Redesigning a nanobody against an alginate lyase 2 domain-containing protein

The target is an alginate lyase 2 domain-containing protein from Pararhizobium antarcticum: MDGQGDEYQWRIADGGHLAATLVVDELPMTSASKPGRIIIGQIHGPDDELCRLYFDNGKLYFMDDKAGEAMEETQFDLVDTAGNPTNIRLGDEFSYTIDVDGKSLVVSATHEGTTYSATDIISRFWVDKDLYFKAGAYIQVGKPGSKARAVGTGQGKVTFTALTRPTHDIFRKPSAREIDQDDDSEG

The starting binder is a nanobody, numbered sequentially along its chain: QVQLVESGGGVVQAGGSLRLSCAASGSNFKLDTVAWYRQAPGNVRRLVAAILGDDDEINYEDSVRGRFTISRDNAENTVSLQMNSLKPEDTAIYYCNVDYLDRDDDSWSASWGQGTQVTVSS

Every structure and binding outcome here is computed, and none has been measured.

With D32→Y in the binder's CDR1, the predicted hold on the target loosens. D32 forms salt bridges with the target's K103 and R124, whereas the tyrosine variant cannot be placed on the target with confidence. Trading a small acid for a bulky, neutral ring probably suits these basic residues poorly. The starting design remains the reference, the best so far and the base for the next variant.

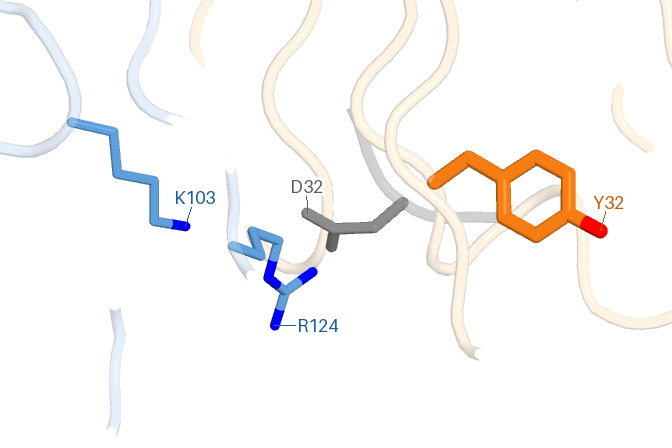
D32→Y beside the target's K103 and R124, with the old side chain in gray, the new one in orange and target residues in blue. Each close-up shows one of several predicted models, with close polar atoms joined by dashes; a bond that most other predictions lack is treated as absent in the text.

Predicted engagement of the target intensifies with L52→F and D55→N, both in CDR2. L52 rests only against the target's I121, while the larger F52 also reaches K103. D55 has no steady partner, but N55 hydrogen-bonds to K103, and the binder's D32 loses its salt bridge to that lysine. Lysine offers both a hydrocarbon stem and a polar tip, so a ring and an amide may complement it well, though their contributions cannot be separated. This variant becomes the reference.

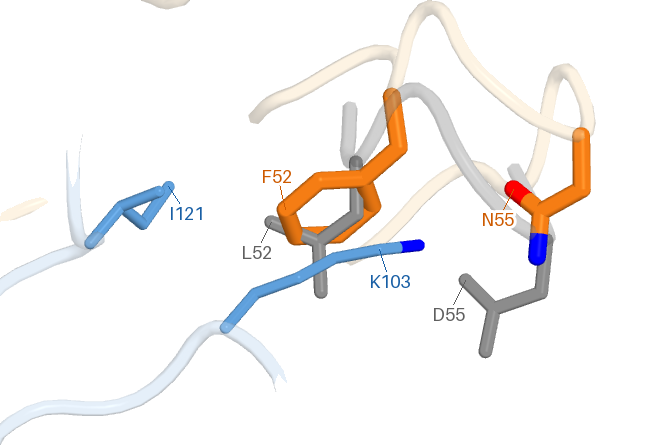
L52→F and D55→N with the target's K103 and I121.

Once Y100→F and W108→F are made in CDR3, binding is expected to stay about level with the reference. Position 100 makes no lasting contact either way. F108 lies against the target's helical R124 and F125 just as the tryptophan does, and the binder's W112 picks up the target's T74. A smaller aromatic ring seems sufficient here, but neither replacement is kept.

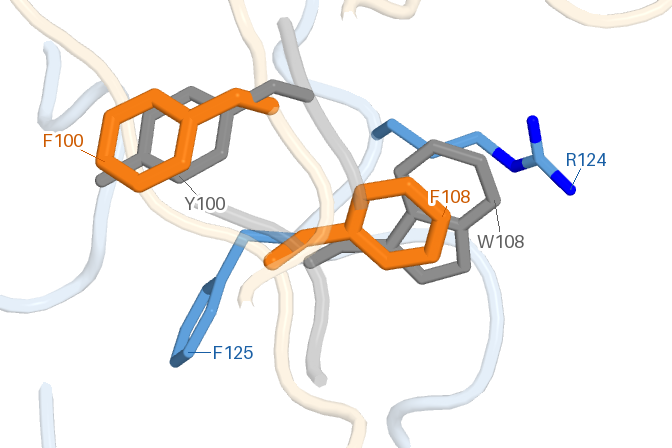
W108→F and Y100→F, shown with the target's R124 and F125.

Per the model, binding after F52→S moves sharply downward. The phenylalanine covers the target's K103 and I121, and with serine no reliable pose emerges. Leucine and phenylalanine both provide a nonpolar surface for I121, which a small hydroxyl side chain presumably cannot. F52 stays.

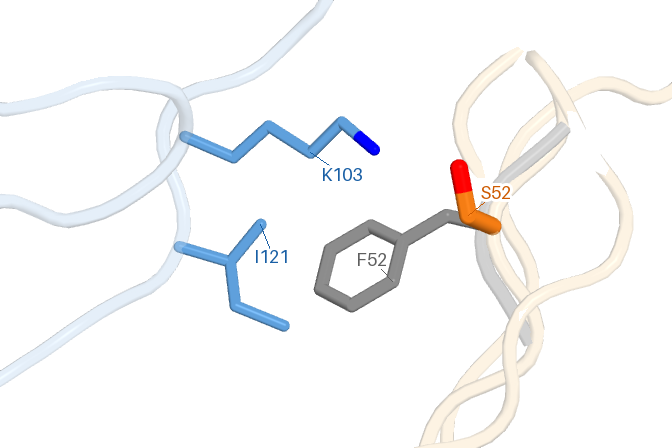
F52→S laid onto the earlier design's pose, with the target's K103 and I121.

With N97→Y and D105→S in CDR3, the modelled hold tightens. N97 only grazes the target's K66, whereas Y97 settles against both K66 and I121. Position 105 has no steady contact before or after. Elsewhere on the binder, D32 and T33 bond to the target's K103 as D54 lets go of it, and R46 gains a hydrogen bond to the backbone of the target's D77. A ring filling the space between lysine and isoleucine is a plausible explanation, although the serine may also contribute. Both replacements enter the reference.

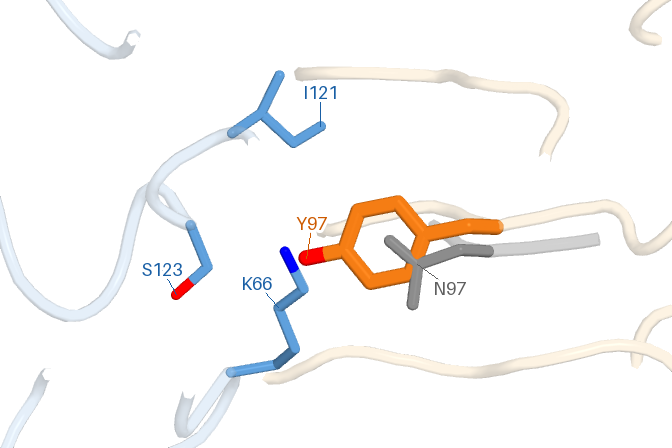
N97→Y with the target's K66, I121 and S123.

The T33→N variant, altered in CDR1, is predicted to engage the target more strongly. T33 hydrogen-bonds to the target's K103, while N33 merely brushes I121, I122 and R124. The binder's D54 now forms a salt bridge with K103 and N55 a hydrogen bond, as D32 loses its bridge to it. The benefit may therefore be indirect, coming from the lysine's switch to CDR2 partners. This is the new reference.

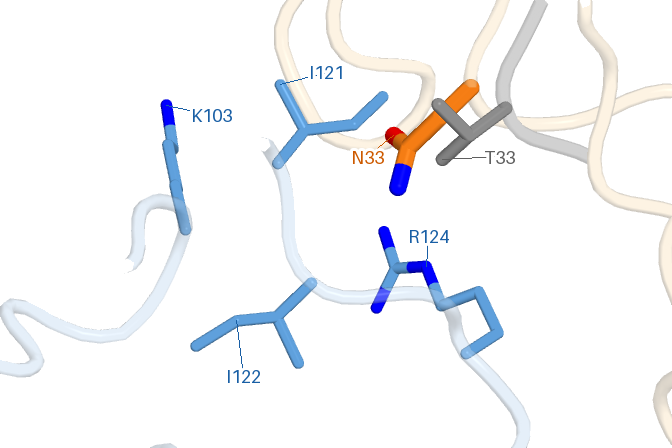
T33→N with the target's K103, I121, I122 and R124.

Once Y97→I and S111→V are introduced in CDR3, binding is expected to fall far below the reference. Y97 sits against the target's K66 and I121, and S111 lightly touches M71, but the variant has no dependable pose. Isoleucine is hydrophobic yet lacks tyrosine's reach and flat face, which may matter, though the valine could also be responsible. Both are dropped.

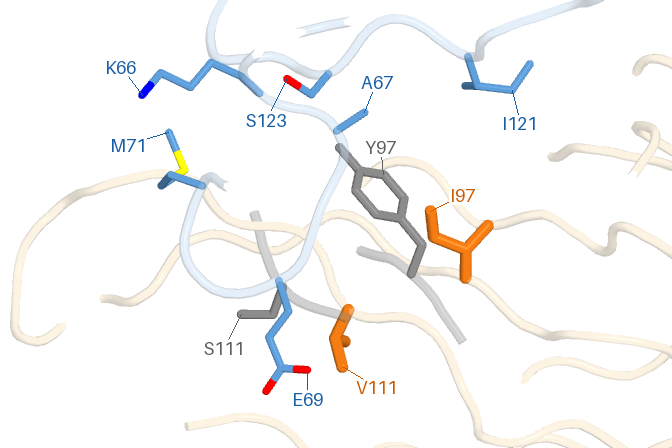
Y97→I and S111→V with target residues including K66, M71 and I121.

In the model, binding after W108→Q and S109→N in CDR3 drops steeply. W108 lies against the target's R124, and Q108 touches both R124 and F125, while position 109 skims A67 before and after. The binder shifts, however, and its framework V44 loses the target's F76. Since phenylalanine was tolerated at 108, an aromatic face against the arginine may help seat the binder, but the effect of N109 is not isolated. The reference stands.

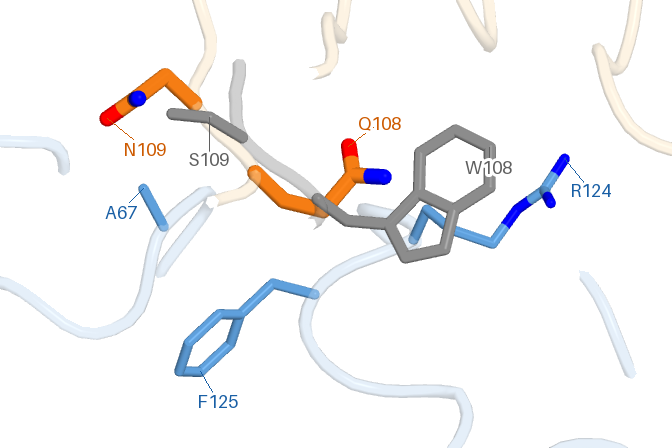
W108→Q and S109→N with the target's A67, R124 and F125.

With A50→R and D54→S in CDR2, the predicted hold loosens greatly. A50 nestles against the target's I121 and D54 pairs with K103, whereas the variant finds no convincing placement. Arginine could crowd the isoleucine and bring positive charge near the lysine, just as serine removes a compensating acid. Either might be enough, and neither is carried forward.

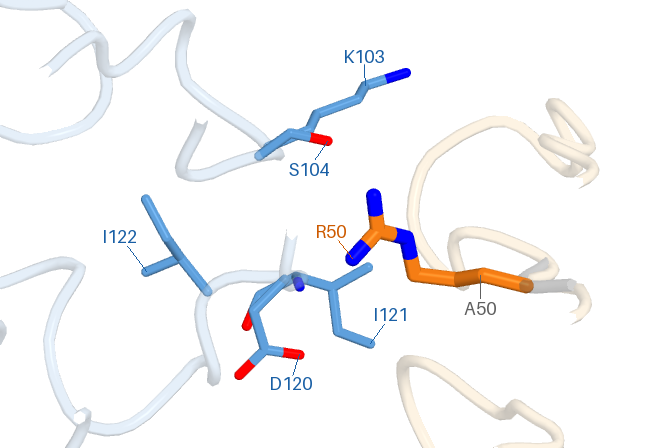
A50→R laid onto the earlier design's pose, with target residues including K103, D120 and I121.

Computed engagement wanes markedly with D99→E and L101→I in CDR3. D99 fits against the target's S123 and R124 and hydrogen-bonds to the R124 backbone. E99 keeps that bond and the S123 contact but no longer packs against R124, and the binder's N55 loses its bond to K103. Position 101 makes no steady contact in either form. The longer acid may fit less snugly, though these modest changes do not fully explain so large a drop. The reference is unchanged.

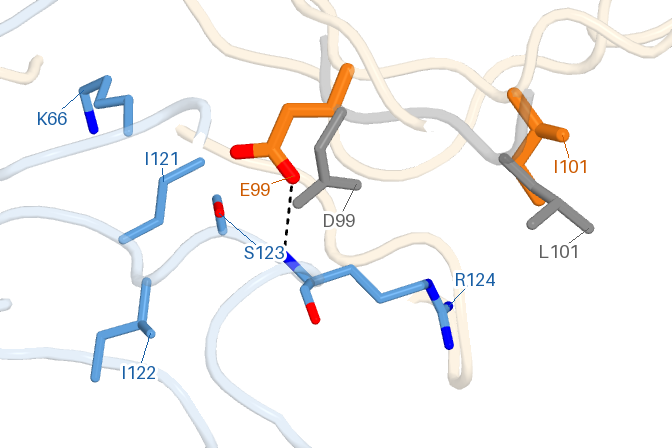
D99→E and L101→I with target residues including S123 and R124.

Once D32→K in CDR1 and D54→Q in CDR2 are combined, binding is expected to decrease greatly. In the reference, D32 forms a salt bridge with the target's R124 and D54 with K103, but the variant cannot be positioned reliably. Removing both acids and adding a lysine probably turns attraction into repulsion, in keeping with the earlier result for tyrosine at 32. Both aspartates stay.

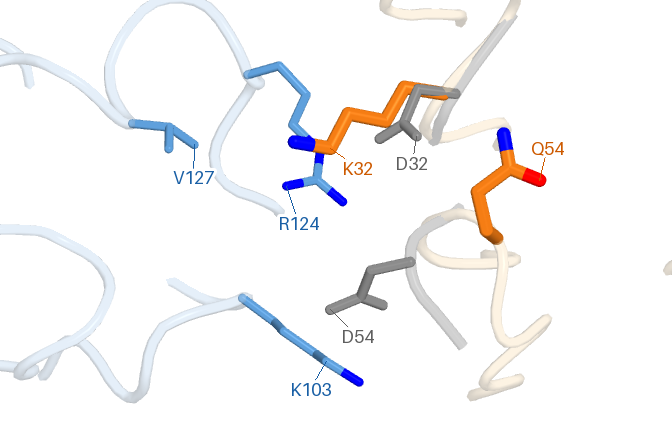
D32→K and D54→Q laid onto the earlier design's pose, with the target's K103, R124 and V127.

Per the model, binding after D54→E in CDR2 and D99→G in CDR3 moves far downward. D54's bridge to the target's K103 and D99's contacts with S123 and R124 give way to an uncertain pose. Glutamate preserves the charge but changes the reach, while glycine removes a side chain and makes the loop more flexible. Either could be the cause, and the variant is set aside.

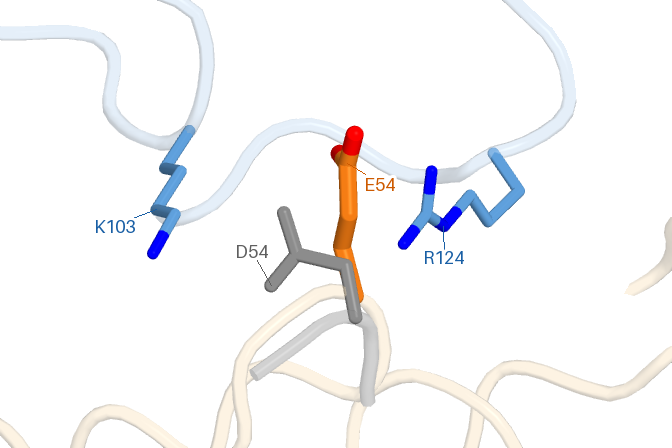
D54→E laid onto the earlier design's pose, with the target's K103 and R124.

With G53→S in CDR2, the modelled hold becomes much weaker. G53 has no steady target contact, and S53 only glances off the target's R124, while the binder's R46 loses its bond to the D77 backbone. These contacts say little about why the effect is so large. Glycine may permit a backbone shape that positions the neighboring F52 and D54, and it is retained.

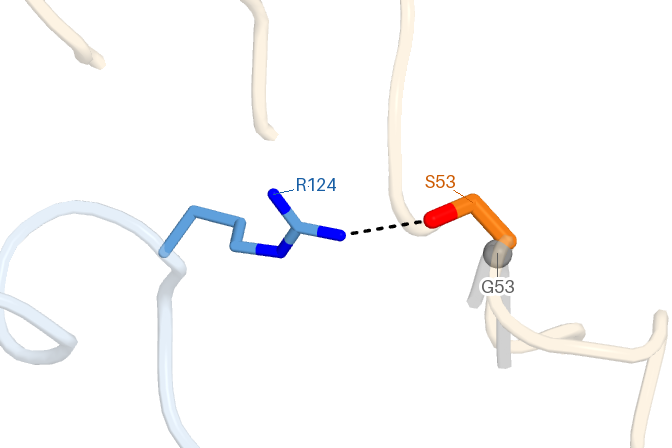
G53→S with the target's R124.

Predicted engagement wanes sharply in the Y97→R variant. Where Y97 rests against the target's K66 and I121, R97 keeps I121, hydrogen-bonds to its backbone and forms a salt bridge with D120. But the binder shifts, and its framework Y37 loses its hydrogen bonds to K66 and D120 along with its packing against D120. New contacts from the binder's Q1, V44 and E57 evidently do not compensate. Arginine seems to compete for an acid that Y37 already serves, so Y97 stays.

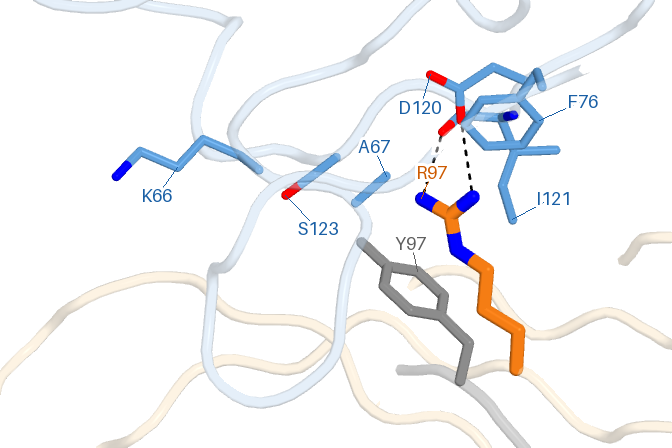
Y97→R with target residues including K66, D120 and I121.

Once A110→H is made in CDR3, binding is expected to stay roughly level. A110 touches the target's M71, whereas H110 leans against K66 and A67, and the binder's N55 loses its hydrogen bond to K103. These target loops appear to accommodate a larger side chain without rewarding it. The replacement is not kept.

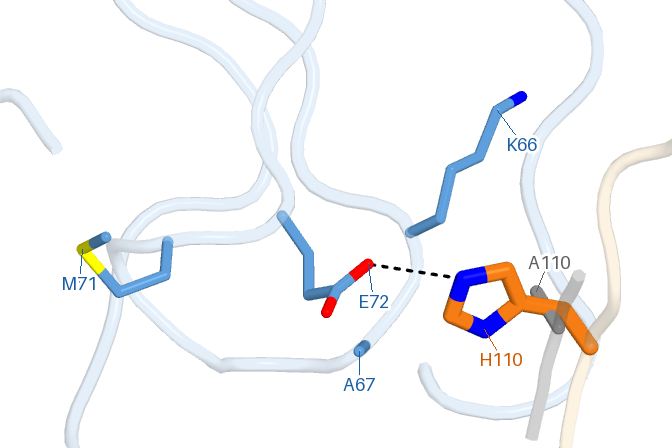
A110→H with the target's K66, A67, M71 and E72.

The best design overall carries T33→N, L52→F, D55→N, N97→Y and D105→S. It is predicted to bind far better than the start, with a confidently modelled interface.

Its sequence is: QVQLVESGGGVVQAGGSLRLSCAASGSNFKLDNVAWYRQAPGNVRRLVAAIFGDNDEINYEDSVRGRFTISRDNAENTVSLQMNSLKPEDTAIYYCYVDYLDRDSDSWSASWGQGTQVTVSS

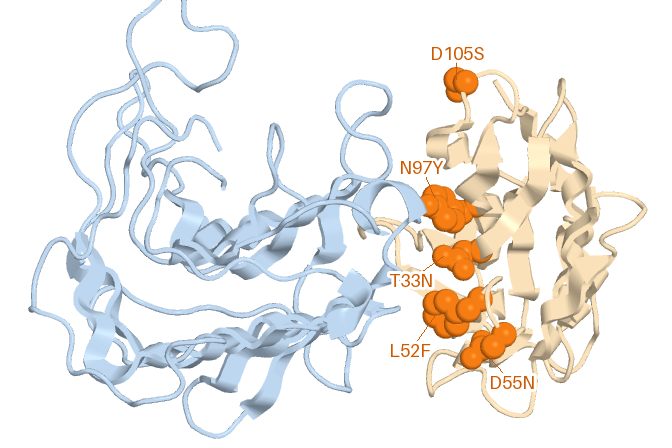
The final complex, with the target in pale blue, the binder in pale orange and side chains that differ from the start as orange spheres.

The predictions favor a binder that surrounds the target's I121 with nonpolar surface: L47, a small A50, and aromatic rings at 52 and 97 that also reach the target's K103 and K66, respectively. They favor acidic and polar partners for the basic residues nearby, with the binder's D54, N55 and E57 meeting K103, and D32, D99 and an aromatic side chain at 108 meeting R124. Asparagine is preferred to threonine at 33, and glycine to serine at 53. The framework also carries the interface, with Y37 bonding to the target's K66 and D120, and V44, R45 and R46 lining the strand from T74 to D77.

The predictions argue against a small polar residue at 52, against arginine at 97, and against losing acids or adding positive charge near the target's K103 and R124. Even variants that lengthen D54 or D99 to glutamate fare poorly, although each carries a second replacement. A new contact appears worthwhile only if the binder stays well seated on the rest of the site.